Target, the pilin assembly thiol-disulfide isomerase TrbB from Enterobacterales: MLTHLLTLLLLLVPSVAEAGTLDDIARLEKKKEEMPPSPPAEPAPVWFRLADGRPVNISHWQIVHFLRSDCVHCHRFNPVLKSVAQQTGLNVFVFSFDGMGDAIFPKVVPVSESVVKDFFAELPRATPTDFLINTRTLVTIPLSQGDISEEALKQRLMETFALAVELGVQ

Starting design, a 77-residue minibinder: QIFSKEITEKLKKKFGKAFKEFKKKAGKNPKETKKKLSVAYFKMKVLARFGLKVDEEFKKLLEEYRKLYKKLKKAVQ

A model of the two together, with the target as the first chain:
Amino acid sequence: MLTHLLTLLLLLVPSVAEAGTLDDIARLEKKKEEMPPSPPAEPAPVWFRLADGRPVNISHWQIVHFLRSDCVHCHRFNPVLKSVAQQTGLNVFVFSFDGMGDAIFPKVVPVSESVVKDFFAELPRATPTDFLINTRTLVTIPLSQGDISEEALKQRLMETFALAVELGVQ
Amino acid sequence: QIFSKEITEKLKKKFGKAFKEFKKKAGKNPKETKKKLSVAYFKMKVLARFGLKVDEEFKKLLEEYRKLYKKLKKAVQ
């Protein structure tokens, strides 16, 4: 049933008619195959504090970062992203459009056509672009595109995790 | 700005089409529909914050999603 979990992204969920709902599921399974294996089951909690003080366990969330080695905005953003990832405990998985990394993210995976189609369903294909992925559910959520500040990225994470809790998809 | 007018119109069509399918299935499969709707709704709210110039049509669709989400949340309790 791999083809039935291919994607549960917004593009594919709205596309129940667009390929049948089960194609969204098949795309999720395909993404799982193209990404590195998930960490061992039940990782230690990673607590993220919302604006109201409530802790949220974000251990199943990771950042998926898209870059090009020659991207000026990526060179500005990459240190910001690394700093925020270190402060929050979020792992960063890096795809590269040109198959090359930089000093901040030297180890990258070249993008494939299917990965780009899956992640960039709602966003222009540009760099830097960042998503959150839930490694348990394979749900992907746009996080940021372009060169944003550390403060803006932290605020975006806090708002996104608060919303995930509100909607029961954490 | 992240979104062209063309991309914005494509997104509105995509979420509008999905909403029609969620409405059709809400009575028959409320648990499964709630799961899928929640992800779509989550993405819409996030995209609105990307600096997407949210026009009245998108705001109206977003409100329709919120109403159906609340209805489905109540139905599956």
């Amino acid at each position: 049933m791999l083809t039935h979990l291919l994607t549960l992204l917004l593009l594919l969920v709205p596309s129940v008619a667009e390929a049948g709902t089960l194609d969204d599921i098949a795309r999720l399974e395909k993404k799982k195959e193209e990404m590195p294996p998930s960490p061992p089951a039940e990782p230690a909690p990673v607590w993220f504090r919302l604006a109201d003080g409530r802790p949220v366990n974000i251990s199943h969330w990771q950042i998926v970062h898209f870059l090009r080695s020659d991207c000026v905005h990526c060179h500005r953003f990459n240190p910001v992203l690394k700093s925020v990832a270190q402060q929050t405990g979020l792992n960063v998985f890096v795809f590269s459009f040109d198959g090359m990394g930089d000093a901040i993210f030297p180890k990258v995976v070249p993008v494939s056509e299917s990965v780009v189609k899956d992640f960039f369903a709602e966003l222009p294909r540009a760099t830097p672009t960042d998503f959150l992925i839930n490694t348990r559910t394979l749900v992907t959520i746009p996080l940021s595109q372009g060169d944003i500040s550390e403060e803006a990225l932290k605020q975006r994470l806090m708002e996104t995790f608060a919303l995930a809790v509100e909607l029961g998809v954490q | 700005q992240i979104f062209s007018k063309e991309i914005t119109e494509k997104l509105k069509k995509k979420f509008g089409k999905a909403f029609k399918e969620f409405k059709k299935k809400a009575g028959k499969n409320p648990k499964e529909t709630k799961k899928k709707l929640s992800v779509a709704y989550f993405k819409m709210k996030v995209l609105a914050r990307f600096g997407l110039k949210v026009d009245e049509e998108f705001k109206k669709l977003l409100e329709e999603y919120r109403k159906l989400y609340k209805k489905l949340k109540k139905a599956v309790q």

The target's site spans a loop around Glu122, a strand from Val139 to Gln145, and a helix from Arg156 to Leu167. The binder meets it chiefly with the second of its three helices. Every structure, gain, loss and tie here is computed rather than measured. Each design is compared with the baseline, the best one so far.

Problem: In the binder's second helix, Val39 touches the target's Val139, while Ala18, in the first, has no steady contact. What follows from changing alanine 18 to leucine and valine 39 to isoleucine?

Solution: The pair is predicted to be tolerated, and the baseline stays. The pose shifts, but Ile39 still meets Val139 and Leu18 makes no lasting contact.

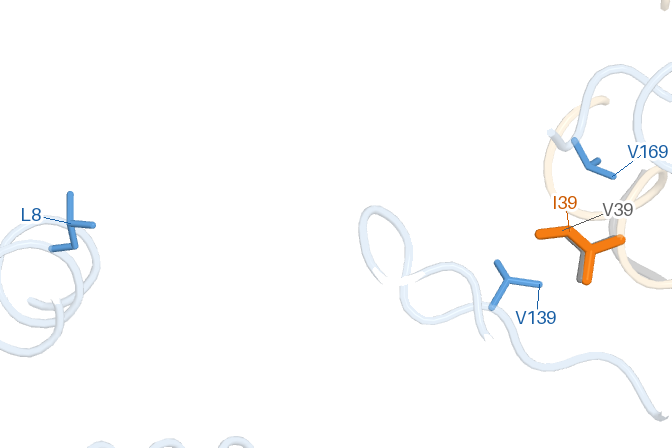
Valine 39 to isoleucine near Val139 and Val169, with the old side chain gray, the new orange and target residues blue. Only one of the repeated predictions is pictured each time, with dashes for its possible hydrogen bonds; the discussion ignores those that don't recur across predictions.

Problem: Tyr69, in the binder's third helix, hydrogen-bonds to the target's Glu166 backbone and rests against Leu167. What does tyrosine 69 to tryptophan do?

Solution: Predicted affinity rises, and this design becomes the baseline. Trp69 lies against both residues without the hydrogen bond, suggesting that a broader ring more than compensates.

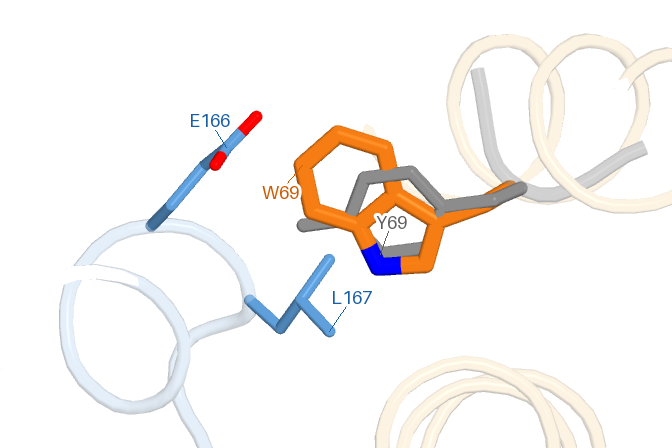
Tyrosine 69 to tryptophan, beside the target's Glu166 and Leu167.

Problem: The binder's Tyr41, in the second helix, also touches the target's Leu167. How does tyrosine 41 to asparagine fare?

Solution: It is a far poorer predicted binder. Asn41 still reaches Leu167, but a small polar amide probably covers leucine poorly.

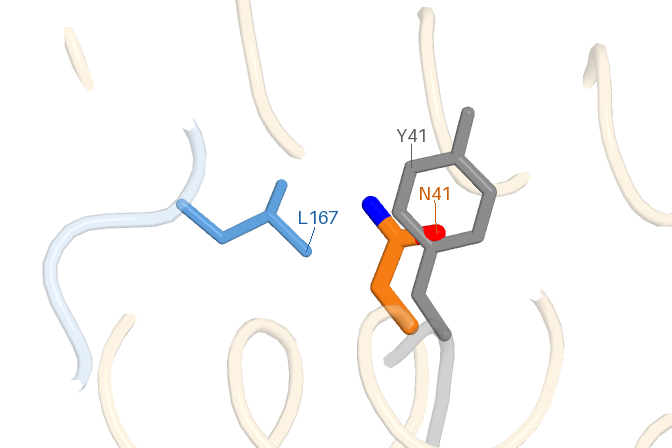
Tyrosine 41 to asparagine, with the target's Leu167.

Problem: Along that helix, the binder's Lys43 forms a salt bridge with the target's Glu122, and Phe50 contacts Leu123 and Pro142 through Gln145. What about lysine 43 to asparagine with phenylalanine 50 to valine?

Solution: The pair is predicted to be severely damaging, and no reliable pose emerges. Losing the charge, the ring or both could be responsible.

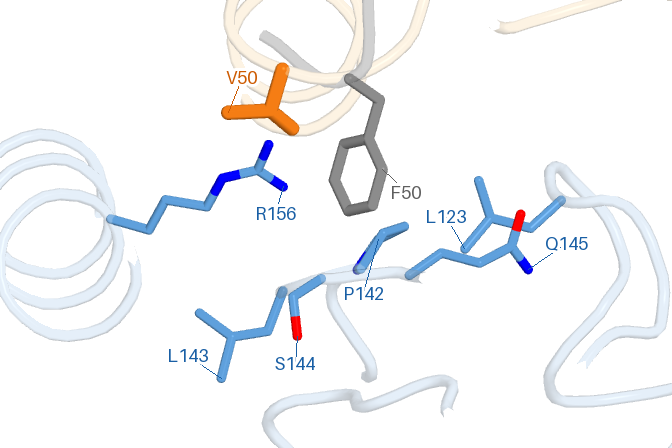
Phenylalanine 50 to valine, overlaid on the baseline pose, with the target's Leu123 and Pro142 through Gln145.

Problem: What happens with lysine 43 to aspartate alone, at the binder's salt bridge to the target's Glu122?

Solution: Predicted affinity falls steeply, and the binder's placement is again uncertain. Aspartate likely turns attraction to Glu122 into repulsion.

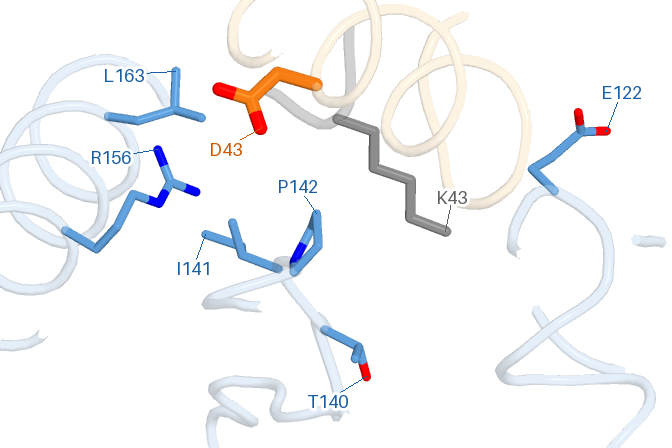
Lysine 43 to aspartate, with the target's Glu122, Ile141 and Pro142.

Problem: The binder's Phe42, also in the second helix, sits among the target's Ile141, Thr160, Leu163, Ala164, Leu167 and Val169. What comes of phenylalanine 42 to tyrosine?

Solution: The design scores below the baseline. Tyr42 keeps those neighbors and hydrogen-bonds to the Thr160 backbone, while the binder's Phe50 loses Gln145. This mostly nonpolar pocket may resist the extra bulk or the hydroxyl.

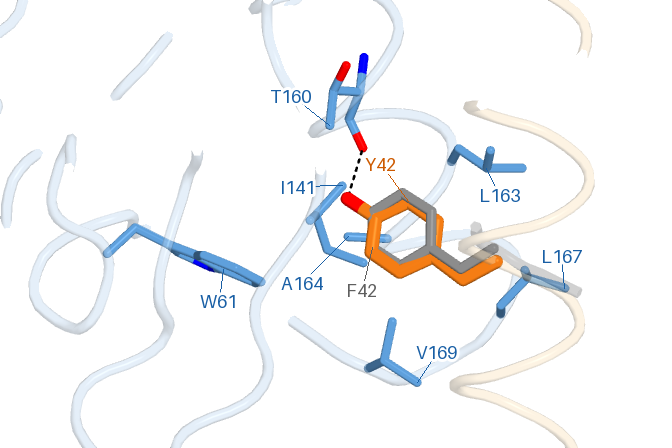
Phenylalanine 42 to tyrosine, among the target's Ile141, Thr160, Leu163 and Leu167.

Problem: One turn along, the binder's Lys45 leans on the target's Leu163. How does lysine 45 to tyrosine compare?

Solution: Predicted affinity holds steady, so Lys45 stays. Tyr45 also meets Leu163, which apparently accepts either a ring or lysine's carbon chain.

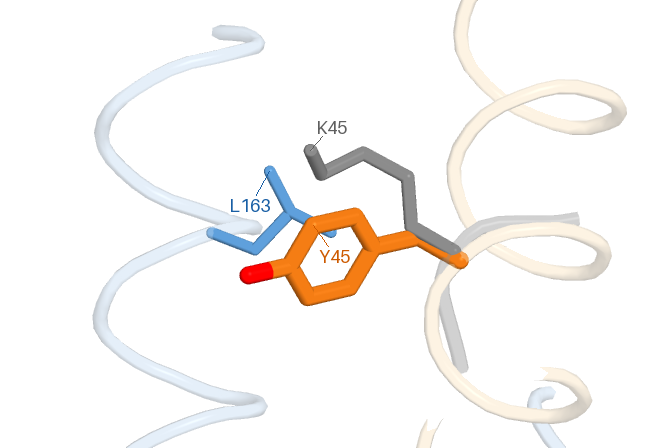
Lysine 45 to tyrosine, beside the target's Leu163.

Problem: The binder's Phe50 spans the target's Leu123 and Pro142 through Gln145. What is the effect of phenylalanine 50 to threonine?

Solution: This is a poorer predicted binder. Thr50 only grazes the target's Leu143 and Arg156, and seems too short to fill the space.

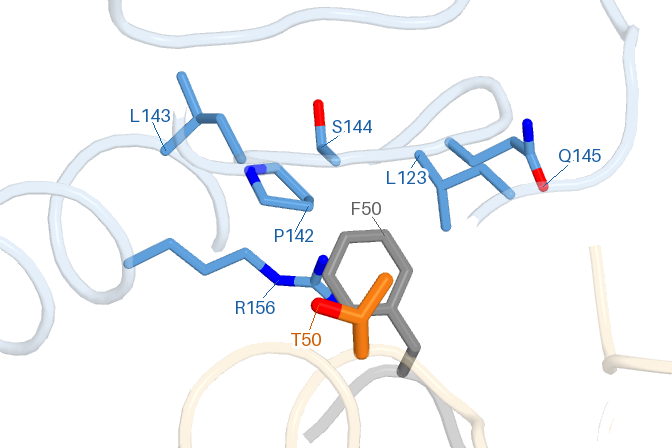
Phenylalanine 50 to threonine, with the target's Leu123, Leu143 and Arg156.

Problem: With the binder's Lys45 on the target's Leu163 and Phe50 against the strand, what follows from lysine 45 to proline plus phenylalanine 50 to tyrosine?

Solution: The design scores far below the baseline. Pro45 still touches Leu163, and Tyr50 hydrogen-bonds to the backbone of the target's Leu143 and Ser144. Proline may disrupt the binder's helix, but neither mutation is tested alone.

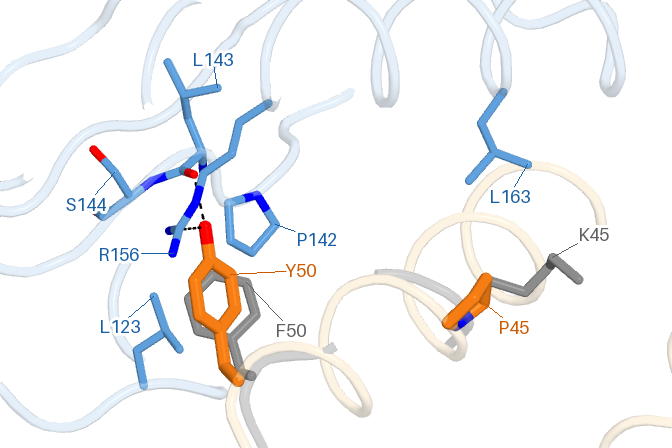
Lysine 45 to proline and phenylalanine 50 to tyrosine, with the old binder overlaid on the new pose, near the target's Leu143, Ser144 and Leu163.

Problem: In the binder's opening loop, Ile2 touches the target's Pro124 and Gln145. What does isoleucine 2 to leucine bring?

Solution: It is predicted to be tolerated, and the baseline stands. Leu2 keeps only Gln145, suggesting that its hold on Pro124 matters little.

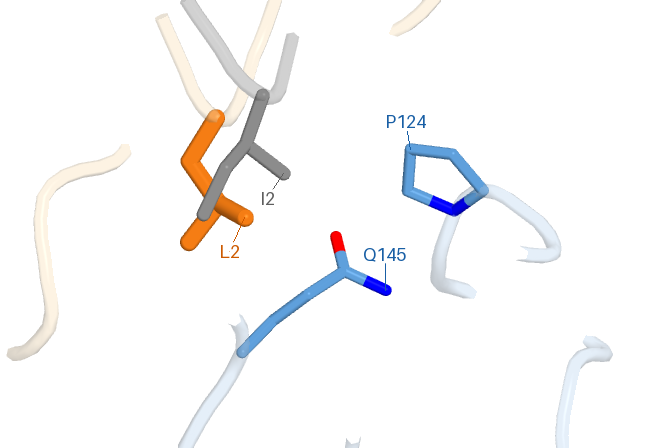
Isoleucine 2 to leucine, with the target's Pro124 and Gln145.

Problem: The binder's Arg49, in the second helix, forms a salt bridge with the target's Glu159. How does arginine 49 to glutamine fare?

Solution: It scores level with the baseline, which keeps Arg49. Gln49 hydrogen-bonds to the target's Arg156 instead, perhaps offsetting the lost bridge.

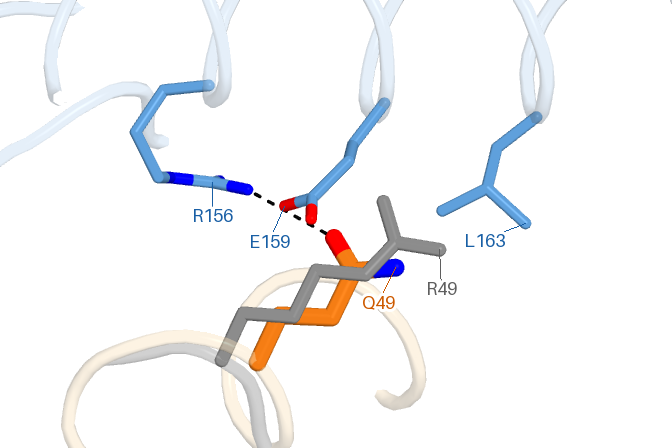
Arginine 49 to glutamine, with the old binder overlaid on the new pose, near the target's Arg156 and Glu159.

Problem: The binder's Phe42 occupies the pocket around the target's Ile141 and Leu163. What about phenylalanine 42 to leucine?

Solution: This is a better predicted binder and the new baseline. Leu42 keeps every neighbor except Thr160. The binder's Ser38 gains a hydrogen bond to the target's Leu167 backbone, and Val39 reaches Val169. A smaller nonpolar side chain may let the helix settle more snugly.

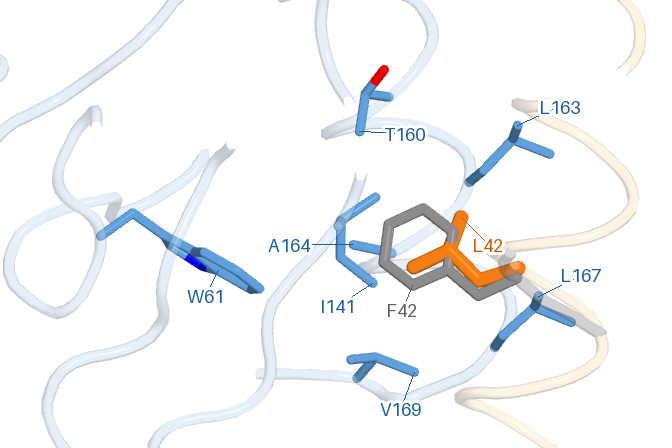
Phenylalanine 42 to leucine, among the target's Ile141, Leu163, Ala164 and Val169.

Problem: The binder's Phe3, in the opening loop, touches the target's Leu123, while Val46, in the second helix, brushes Ile141, Pro142, Thr160 and Leu163. What follows from phenylalanine 3 to tyrosine with valine 46 to serine?

Solution: The pair is predicted to be advantageous, and both mutations join the baseline. Tyr3 keeps Leu123, and Ser46 makes only faint contact. The binder's Ile7, Lys14 and Tyr41 gain contacts with the target's Pro124, Glu122 and Leu163, respectively. The interface may have reseated, but neither mutation can be credited alone.

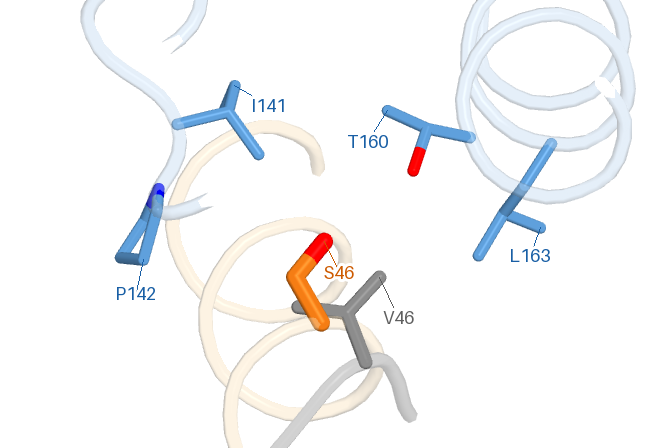
Valine 46 to serine, with the target's Ile141, Pro142, Thr160 and Leu163.

Problem: The binder's Arg66, in the third helix, forms a salt bridge with the target's Glu166, and Ala18 has no steady partner. What do alanine 18 to valine and arginine 66 to lysine do?

Solution: Predicted affinity is about the same, and neither is kept. Neither new residue holds a steady contact, so this bridge appears dispensable.

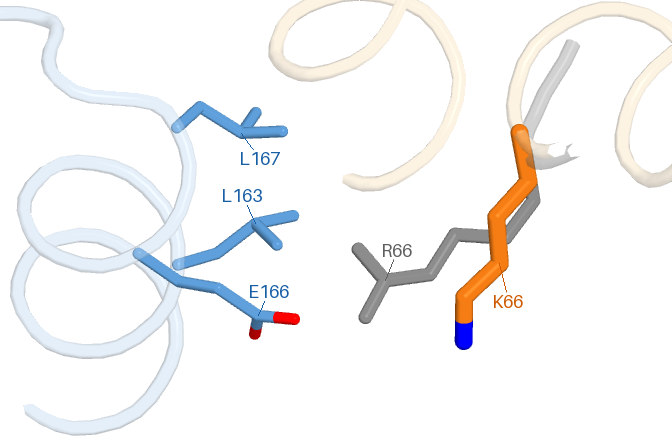
Arginine 66 to lysine, near the target's Glu166 and Leu167.

Problem: The binder's Phe50 still lies against the target's Leu123 and Pro142 through Gln145. How does phenylalanine 50 to methionine compare?

Solution: It is predicted to be tolerated, leaving the baseline unchanged. Met50 reaches the same residues, suggesting that nonpolar reach matters more than aromaticity.

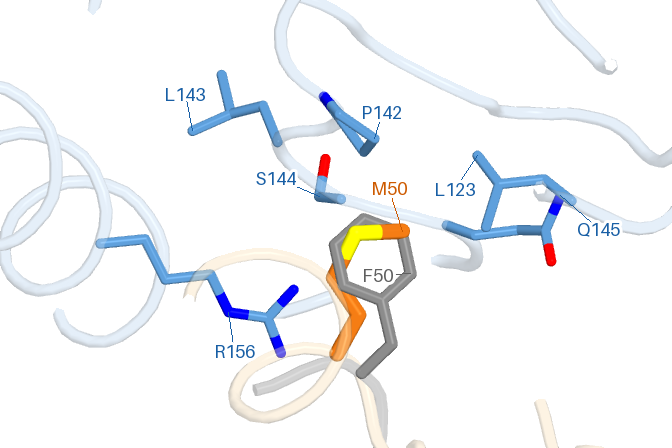
Phenylalanine 50 to methionine, with the target's Leu123 and Pro142 through Gln145.

The best design carries Tyr3, Leu42, Ser46 and Trp69. It is a far better predicted binder than the start, with a confidently modelled interface.

Final sequence: QIYSKEITEKLKKKFGKAFKEFKKKAGKNPKETKKKLSVAYLKMKSLARFGLKVDEEFKKLLEEYRKLWKKLKKAVQ

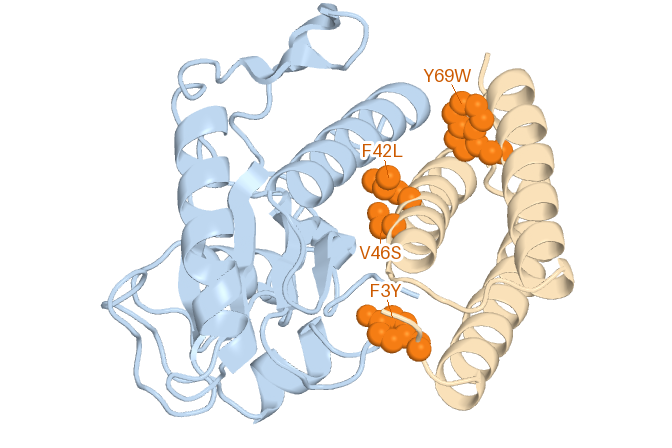
The final complex, with the target pale blue, the binder pale orange and mutated side chains as orange spheres.

The predictions favor nonpolar cover for this target: leucine at binder position 42, in the pocket by the target's Ile141 and Leu163; large rings at 41 and 69, over Leu167; and phenylalanine or methionine at 50, between Leu123 and the strand. Tyr3 and Ser46 are favored as a pair. So is positive charge near the target's Glu122, supplied by the binder's Lys43 early on and by Lys14 in the final model. The salt bridges from binder positions 49 and 66 look optional.

The predictions argue against aspartate at 43, tyrosine at 42, small polar residues at 41 or 50, and possibly proline within the second helix. An added hydrogen bond does not by itself assure a better predicted binder.